Antibody substitutions at the surface of the phosphocarrier protein HPr

The target is bacterial HPr, with this sequence: MTIDNQLGMHARAAARIVRLAEKAKGQVFIEKDGISVDAGSVLDILTLNCPMGCTVTVRAAMAEDKDVVESIERLIKNKFGEPE

The starting binder is an antibody Fv: VH: QVQLVQSGAEVKKPGASVKVSCKASGYTSKHINIHWVRQAPGQGLEWMGTINLITGFPNYAQKFQGRVSMTRDTSTSTVYMELSSLRYEDTAVYYCARDEHYYDDDDEDSLYLHLAYWGQGTLVTVSS VL: QSVLTQPASVSGSPGQSITISCTGTSSDIGGYYFLSWYQQHPGKAPKLMIYEVSKRSSGVSSRFSGSKSGNTASLTISGLQAEDEADYYCFSLFSPTGAVFGGGTKLTVL

Predicted structure:
């Protein structure tokens, strides 16, 4: 998944990711450049430092959380609901 | 029910290392960050960094980069903070604290992070 | 490095109201990086008083309130009591990779 919003994966974007990740039954991760962080932790997501154009992978530990992963991927594809 | 219990006081010489433990219990969340905060005698609170208890991912304050190492043991729900190359000015009480984040269902853009639960503190004295 | 600036001390008489300020150095502070307030009595761990700028932690008196304007957060204590005498700290995320406490404010009740 490519981060396409102008401000990147900043605090507001991280909050929206965490909100979705809380719905999962197991762990959900966001990965960049071989670094995997807890998608349920705002500080950890922000530590990835993902500006516009950054590429990330969303992954769940449990197969039953596939819908949560897809929801996060849609959020990213929709630029975190940001106009730009 | 959430409790953070820290290891006991330490006395160290300059140039040594210290490792302080913090055992977390009573939590139900799938994600848990434990923060380390120190306070020198008569001084303010100083954030040192955080570690995710589940993933082991750390984030260190710039001041402590290169001297601090945070690790965890998921089987005992314990995190560790190790500070190396100790100086006299590292004499302080070291606290662990657990964050809780909250978002307002009425404001989906809101994001808040706060340190709701604190350990009892561990005095580390650096002395000759 | 972000800095949260607090006055070193404030004082008030029993029954009065006082305000402790916490001012950041970045326009980012006006958004989602603010913030919580902690009370610390001598020899004790800090206690969370206010989170989300203005929400009281469980068991905290309604005499404590928080607000924000621009880059400045404020903790207001009304009806001062002797037990309010303590150190007060603000705490915020300033950047994607870090957090910071304010320098602390000693409140004296005269």
């Amino acid at each position: 998944m490519t981060i396409d919003n102008q401000l990147g994966m900043h605090a507001r974007a991280a909050a929206r990711i965490v909100r979705l990740a809380e719905k999962a039954k197991g762990q959900v991760f966001i990965e960049k450049d071989g670094i995997s962080v807890d998608a349920g932790s705002v500080l950890d997501i922000l530590t990835l430092n993902c500006p516009m154009g950054c590429t990330v992978t969303v992954r769940a530990a449990m197969a039953e959380d596939k819908d949560v992963v897809e929801s996060i991927e849609r959020l990213i594809k929709n630029k975190f609901g940001e106009p730009e | 029910q959430v409790q953070l219990v820290q290891s006991g006081a330490e006395v160290k010489k300059p140039g040594a290392s210290v490792k302080v433990s913090c055992k977390a219990s009573g939590y139900t969340s799938k994600h848990i960050n434990i923060h380390w905060v120190r306070q020198a005698p008569g001084q303010g609170l100083e954030w040192m960094g955080t570690i995710n208890l589940i993933t082991g991912f750390p984030n260190y304050a710039q001041k402590f980069q290169g001297r601090v190492s945070m690790t965890r043991d998921t089987s005992t729900s314990t995190v560790y903070m190790e500070l190396s190359s100790l100086r006299y000015e590292d004499t302080a009480v070291y606290y662990c604290a657990r964050d809780e984040h909250y978002y307002d269902d009425d404001d989906e853009d809101s994001l808040y992070l706060h340190l709701a639960y604190w350990g009892q503190g561990t005095l580390v004295t650096v002395s000759s | 490095q972000s800095v949260l600036t607090q006055p070193a001390s404030v004082s008030g008489s029993p029954g009065q109201s006082i305000t402790i300020s916490c001012t950041g150095t970045s326009s980012d502070i006006g958004g989602y990086y603010f913030l919580s307030w902690y009370q610390q009595h001598p020899g004790k761990a800090p206690k969370l008083m206010i989170y989300e700028v203005s929400k009281r932690s469980s068991g905290v008196s309604s005499r404590f309130s928080g607000s924000k304007s621009g880059n400045t957060a404020s903790l207001t204590i009304s009806g001062l009591q002797a037990e309010d005498e303590a150190d007060y700290y603000c705490f915020s995320l300033f950047s994607p990779t870090g957090a910071v406490f304010g320098g602390g404010t000693k409140l004296t009740v005269l």

The site on HPr combines helical residues, including Arg12, Arg16, Arg19, Glu22 and the stretch from Val42 to Thr47, with the strand residues Phe29 and Ile35 to Asp38 and the adjoining loops. It offers charged, polar and hydrophobic surfaces, which the starting antibody meets mostly through its heavy-chain loops. Residues are numbered sequentially along each chain, without an antibody numbering scheme.

Nothing here is measured experimentally; all structures and binding effects are computational predictions. Each trial modifies the best design so far, called the reference, and is compared with it.

Trial 1. With heavy-chain p.Phe57Leu and p.Glu108Pro, the binder is predicted to bind HPr more tightly. In CDR-H2, the smaller leucine keeps phenylalanine's contacts with target Val37, Asp44 and Thr47 but gives up Ile35. In CDR-H3, glutamate only grazes target Arg16 and Arg19, whereas the proline backbone hydrogen-bonds to Arg19. Proline may steady the loop, although the two effects cannot be separated. Both substitutions enter the reference.

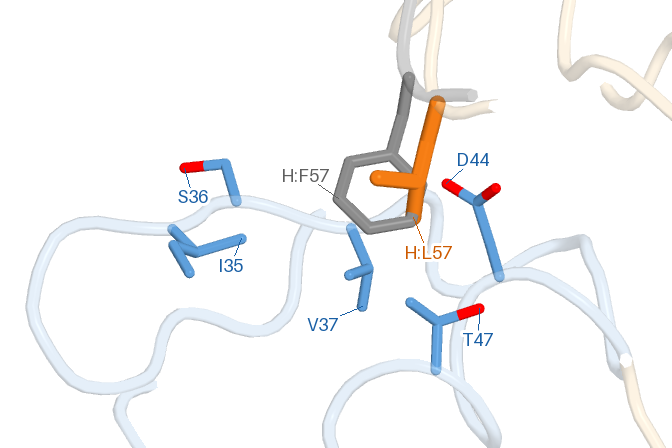
Heavy-chain p.Phe57Leu beside target Ile35, Val37, Asp44 and Thr47, with the old side chain gray, the new one orange and target residues blue. Throughout, dashed lines are the polar contacts of just the one model drawn; the description keeps to bonds found in a majority of the models.

Trial 2. For heavy-chain p.Asp107Phe and p.Leu111Arg, the computed consequence for complex formation is a large loss. In the reference, the Asp107 backbone hydrogen-bonds to target Arg19, and Leu111 rests on target Ala15, Val18 and Val42. The variant cannot be placed reliably, so its contacts are unknown. A charge on that hydrophobic patch is a plausible cost, but either substitution could be responsible. Neither is kept.

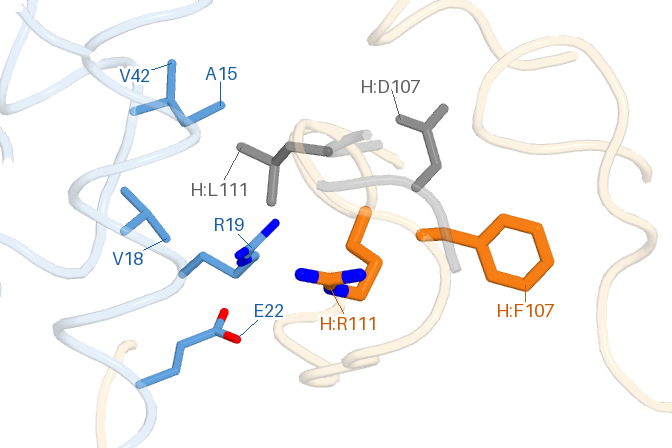
Heavy-chain p.Asp107Phe and p.Leu111Arg with target Ala15, Val18, Arg19 and Val42.

Trial 3. The predicted effect of heavy-chain p.Lys30Arg on affinity is detrimental. Both residues hydrogen-bond from CDR-H1 to the backbone of target Glu22 and Ala24, but only lysine lies against Gly26. Heavy-chain His101 also loses contact with target Val18, and heavy-chain Ser110 its backbone hydrogen bond to target Arg19. Since charge is conserved, arginine's broader tip may be the difficulty. The reference stands.

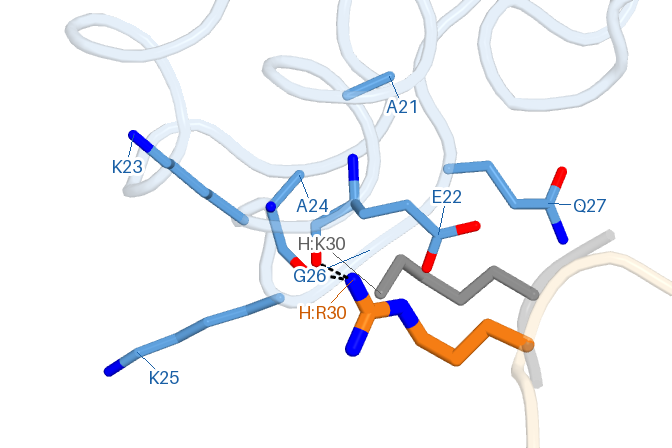
Heavy-chain p.Lys30Arg with target Glu22, Ala24, Lys25 and Gly26.

Trial 4. The binder bearing heavy-chain p.Leu57Gly and p.Pro108Gln is predicted to underperform the reference by a wide margin. Glycine removes the side chain covering target Val37, Asp44 and Thr47, while glutamine replaces the proline whose backbone bonds to target Arg19. No dependable model of the complex emerges, so lost packing and looser loops are only possible explanations. Both substitutions are dropped.

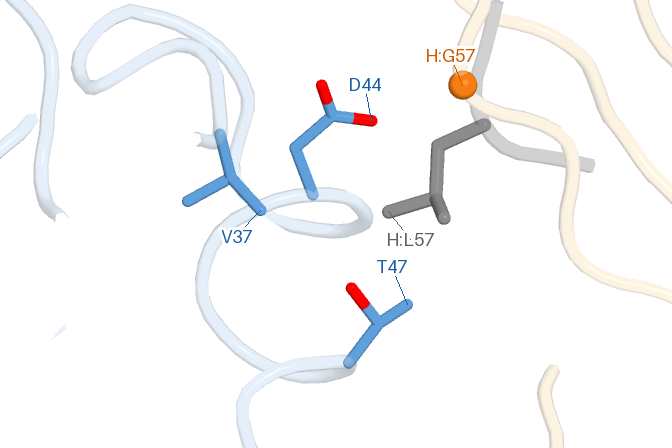
Heavy-chain p.Leu57Gly with target Val37, Asp44 and Thr47.

Trial 5. Heavy-chain p.Thr55Ile together with light-chain p.Phe34Pro is modelled as unfavorable for binding. Isoleucine keeps contact with target Val37 and Asp38 and adds Phe29, but lacks the hydroxyl for threonine's hydrogen bond to Asp44. In CDR-L1, proline loses phenylalanine's contact with target Val42. Backbone hydrogen bonds from CDR-H3 to target Arg19 also disappear. These losses may outweigh the added packing, and the pair is not retained.

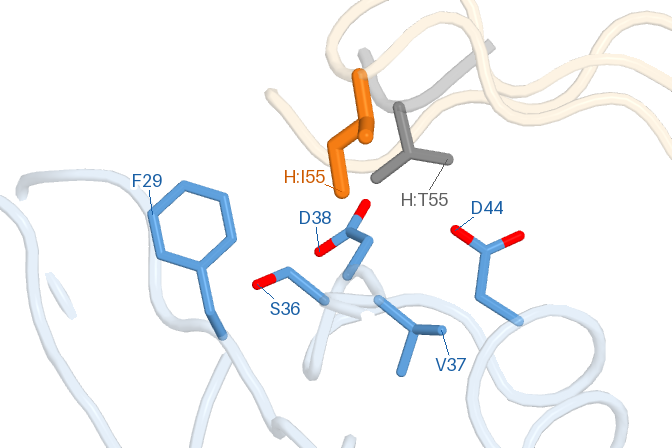
Heavy-chain p.Thr55Ile with target Phe29, Val37, Asp38 and Asp44.

Trial 6. Following heavy-chain p.Ile54Pro, the binder is expected to bind more tightly. Proline touches target Gln27 just as isoleucine does, and heavy-chain Pro108 loses its backbone bond to target Arg19, so the contacts do not explain the gain. The ring may hold CDR-H2 in a useful shape. This variant becomes the reference.

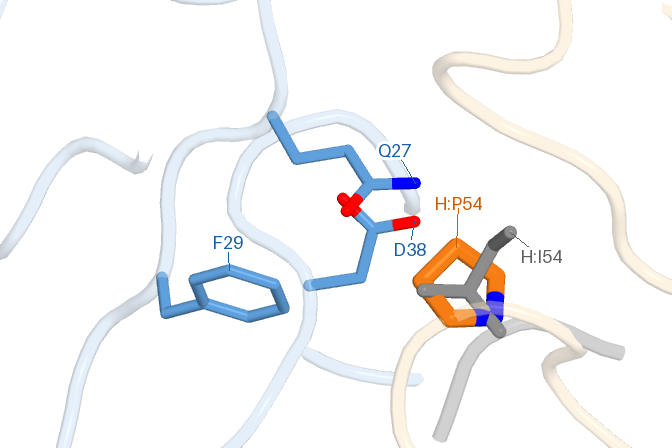
Heavy-chain p.Ile54Pro with target Gln27, Phe29 and Asp38.

Trial 7. With heavy-chain p.Ser110Thr and p.Leu111Val, the modelled binder appears to hold HPr more tightly. Serine only brushes target Ala15 and Arg19, whereas threonine makes a backbone hydrogen bond to Arg19. Valine covers the same target residues as leucine, Ala15, Val18 and Val42, and heavy-chain His101 gains a hydrogen bond to the Val42 backbone. Both new side chains branch close to the main chain, which may stiffen CDR-H3. They are carried forward together.

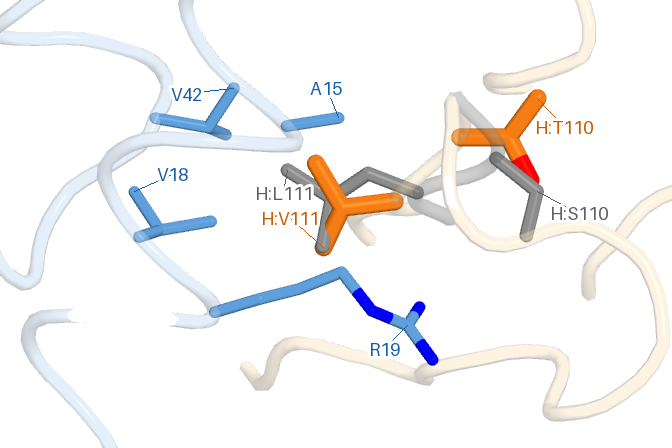
Heavy-chain p.Ser110Thr and p.Leu111Val with target Ala15, Val18, Arg19 and Val42.

Trial 8. Heavy-chain p.Asn33His brings a large predicted loss in binding. In CDR-H1, asparagine hydrogen-bonds to target Ser41; histidine keeps that bond, adds one to Asp44 and touches Leu43. However, heavy-chain Lys30 and Pro54 lose contacts with target Gln27, and heavy-chain Asn52 no longer packs against target Asp44. The larger ring may gain its contacts by displacing its neighbors. Asparagine stays.

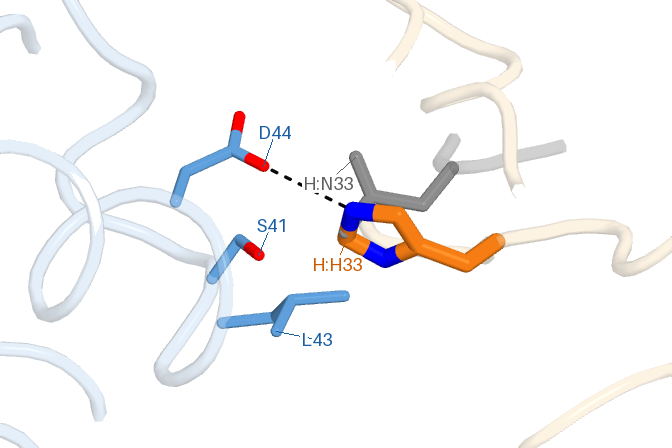
Heavy-chain p.Asn33His with target Ser41, Leu43 and Asp44.

Trial 9. For light-chain p.Gly31Tyr, no appreciable effect on affinity is expected. Neither residue makes lasting contact with HPr from this CDR-L1 position, so the aromatic ring seems to have nothing to engage. A salt bridge appears between heavy-chain Asp109 and target Arg12 without evident benefit. The reference is unchanged.

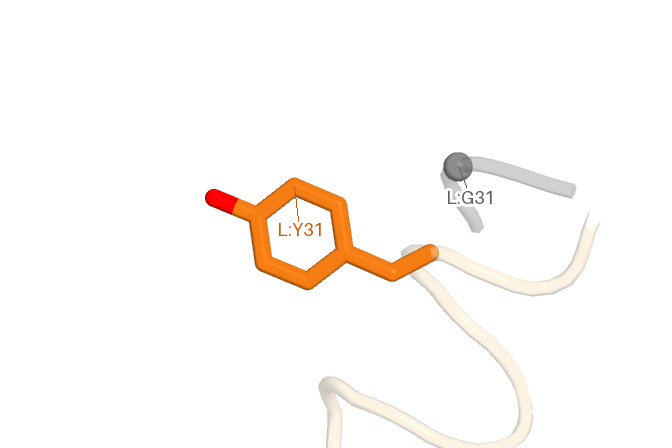
Light-chain p.Gly31Tyr, with no target residue near enough to draw.

Trial 10. The binder bearing light-chain p.Thr97Glu is predicted to outperform the reference. This CDR-L3 position has no persistent target contact before or after, but the antibody shifts on HPr. Heavy-chain Asn33 and His101 gain hydrogen bonds to target Asp44 and Glu22, respectively, and heavy-chain Asp109 settles against target Arg16, while heavy-chain Lys30 and Thr50 lose contacts. The benefit is probably indirect, and the substitution joins the reference.

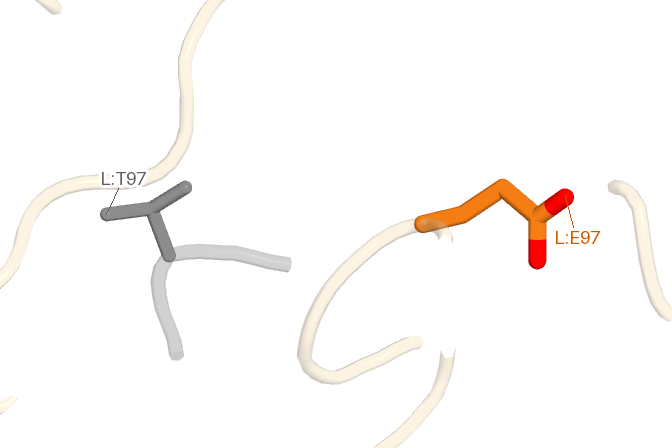
Light-chain p.Thr97Glu, with the old binder laid onto the new pose and no target residue near enough to draw.

Trial 11. Heavy-chain p.Asn33His with p.Tyr103Leu is computed to be strongly unfavorable for binding. Histidine keeps the hydrogen bond to target Asp44 but loses the one to Ser41. In CDR-H3, leucine still touches target Arg19 but gives up tyrosine's packing and hydrogen bond with Glu22. Heavy-chain His31 and Asn52 also lose packing against target Asp38. New backbone bonds to target Arg19 apparently do not compensate, and both substitutions are discarded.

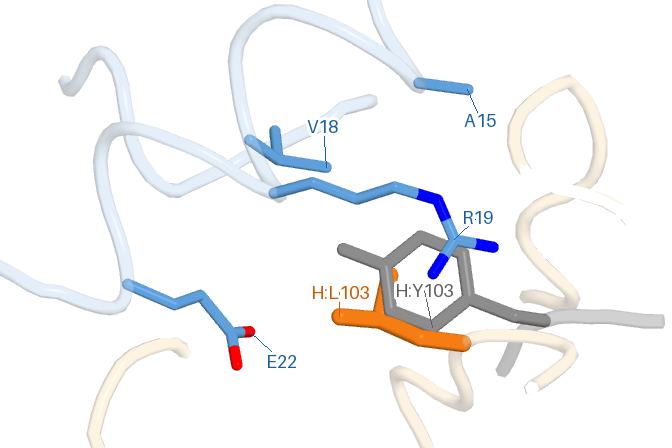
Heavy-chain p.Tyr103Leu with target Ala15, Val18, Arg19 and Glu22.

Trial 12. Following heavy-chain p.Lys30Arg and p.Asn33His, the binder is expected to bind far less tightly. Lysine now bonds to the backbone of target Lys25 and Gly26, whereas arginine reaches that of Glu22 and Ala24. Histidine retains asparagine's hydrogen bonds and adds contact with target Leu43, but nearby residues lose packing against target Asp38 and Phe29. Each substitution fares poorly alone in an earlier reference, and pairing them brings no rescue. Neither is adopted.

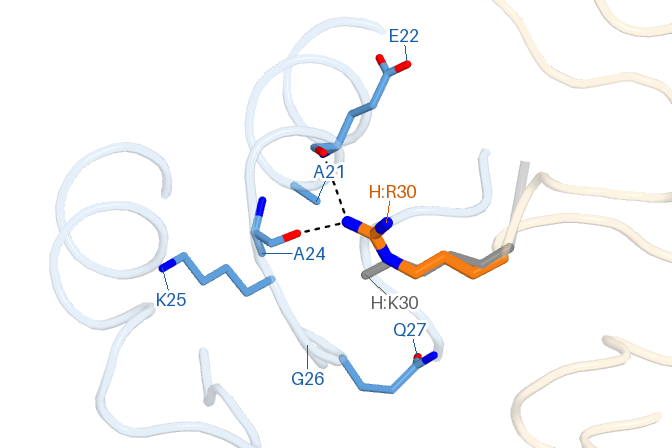
Heavy-chain p.Lys30Arg with target Glu22, Ala24, Lys25 and Gly26.

Trial 13. With heavy-chain p.His101Gln, the binder is predicted to bind about as tightly as the reference. Histidine lies against target Val18 and Val42 and hydrogen-bonds to Glu22. Glutamine keeps the Val42 contact and bonds instead to the backbone of target Gly40 and Val42. This looks like an even exchange of polar interactions in CDR-H3, and histidine remains.

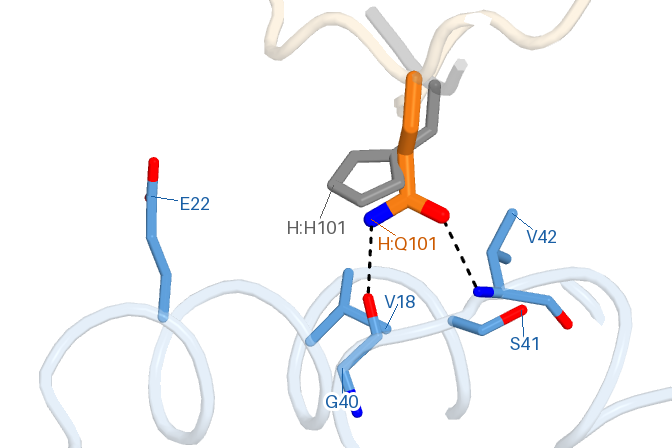
Heavy-chain p.His101Gln with target Val18, Glu22, Gly40 and Val42.

Trial 14. For heavy-chain p.His101Gln with light-chain p.Ser95Asn, the modelled consequence is a loss in binding. Glutamine makes the same contacts as in trial 13. In CDR-L3, serine has no stable contact, while asparagine skims target Leu46 and the adjacent light-chain Phe94 loses its packing there. Because glutamine alone is neutral, the light-chain change is the likelier cause, perhaps by disturbing that hydrophobic contact. The reference stands.

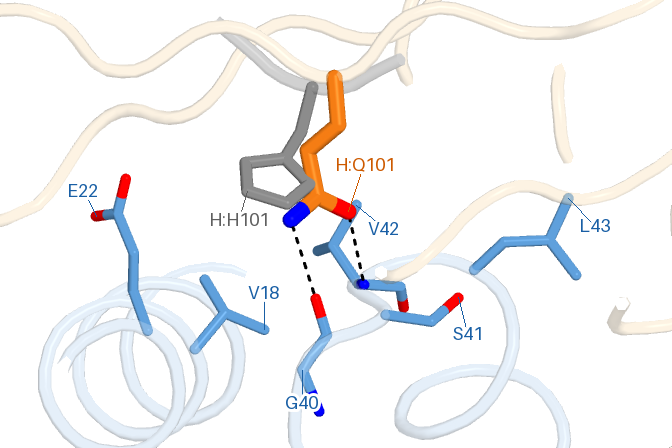
Heavy-chain p.His101Gln with target Val18, Glu22, Gly40, Val42 and Leu43.

Trial 15. The predicted effect of heavy-chain p.Asn33His, now alone in the current reference, is strongly detrimental. Histidine preserves the hydrogen bonds to target Ser41 and Asp44 and adds contact with Leu43. Yet heavy-chain His31 and Asn52 lose packing against target Asp38, and heavy-chain Thr55 against target Phe29. Heavy-chain Asn52 loses packing in every trial with this histidine, which suggests crowding. The substitution is not kept.

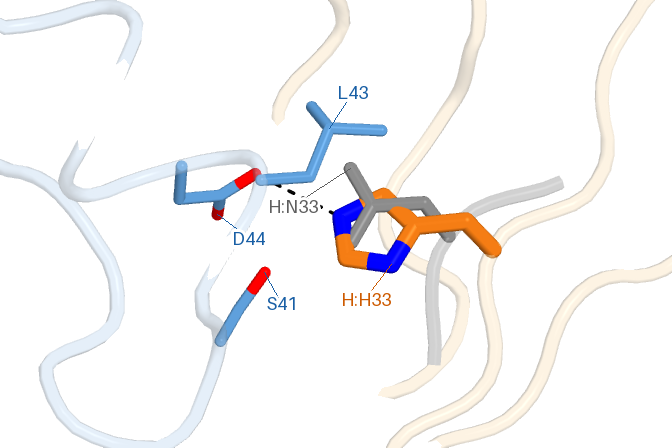
Heavy-chain p.Asn33His beside target Ser41, Leu43 and Asp44.

Trial 16. The binder bearing heavy-chain p.Asn52Arg and p.Tyr103Glu is computed to fall far short of the reference. Asparagine hydrogen-bonds to target Asp38 and touches Asp44, while tyrosine engages target Arg19 and Glu22. The variant's placement is too uncertain to assign contacts. Arginine may be too long despite its complementary charge, and glutamate may repel target Glu22, but neither idea is tested separately. Both substitutions are dropped.

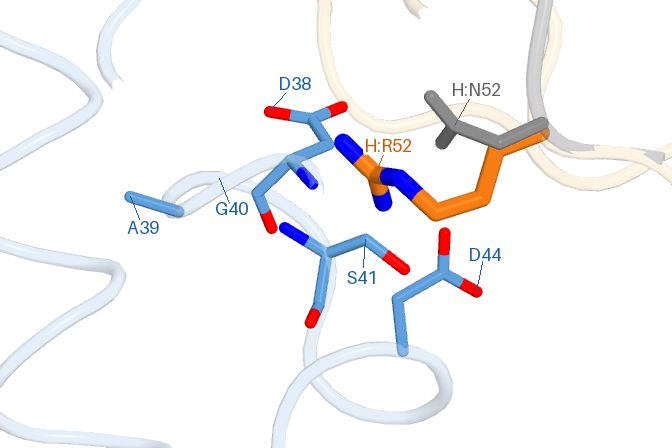
Heavy-chain p.Asn52Arg, with the variant laid onto the earlier design's pose, beside target Asp38, Ser41 and Asp44.

The best design overall is the reference established in trial 10: VH: QVQLVQSGAEVKKPGASVKVSCKASGYTSKHINIHWVRQAPGQGLEWMGTINLPTGLPNYAQKFQGRVSMTRDTSTSTVYMELSSLRYEDTAVYYCARDEHYYDDDDPDTVYLHLAYWGQGTLVTVSS VL: QSVLTQPASVSGSPGQSITISCTGTSSDIGGYYFLSWYQQHPGKAPKLMIYEVSKRSSGVSSRFSGSKSGNTASLTISGLQAEDEADYYCFSLFSPEGAVFGGGTKLTVL

It carries heavy-chain p.Ile54Pro, p.Phe57Leu, p.Glu108Pro, p.Ser110Thr and p.Leu111Val, plus light-chain p.Thr97Glu. Its predicted binding is far better than that of the starting antibody, with moderate confidence in the modelled interface.

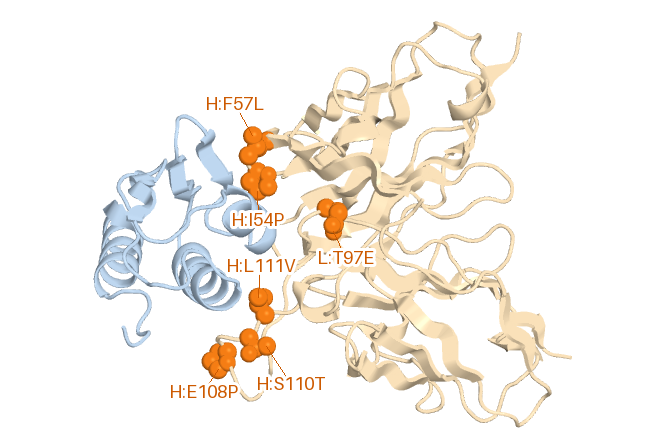
The whole final complex, with HPr pale blue, the binder pale orange and side chains that differ from the start as orange spheres.

Against HPr, the predictions favor compact polar residues facing target Asp38, Ser41 and Asp44, supplied by heavy-chain His31, Asn33, Asn52 and Thr55. They favor modest aliphatic side chains on the hydrophobic patches: heavy-chain Leu57 on target Ile35 and Val37, heavy-chain Val111 on target Ala15 and Val42, and heavy-chain Leu113 on target Leu43. Light-chain Phe34 and Phe94 provide aromatic cover for target Leu46.

In the favored design, heavy-chain Asp107 and Asp109 pair with the target's arginine cluster, and heavy-chain Lys30 bonds to the target's loop backbone. Heavy-chain Tyr103 and His101 hydrogen-bond to target Glu22, although glutamine serves about as well as that histidine. Prolines at heavy-chain positions 54 and 108, threonine at heavy-chain 110 and glutamate at light-chain 97 accompany predicted gains, possibly through loop shape and orientation.

The predictions argue against histidine at heavy-chain 33 and arginine at heavy-chain 30. Less certainly, because the evidence comes from paired substitutions, they disfavor arginine at heavy-chain 52 or 111, glycine at heavy-chain 57, replacing heavy-chain Thr55 or Tyr103, and disturbing light-chain Phe34 or Phe94. An added contact is best judged by what it costs the neighboring residues.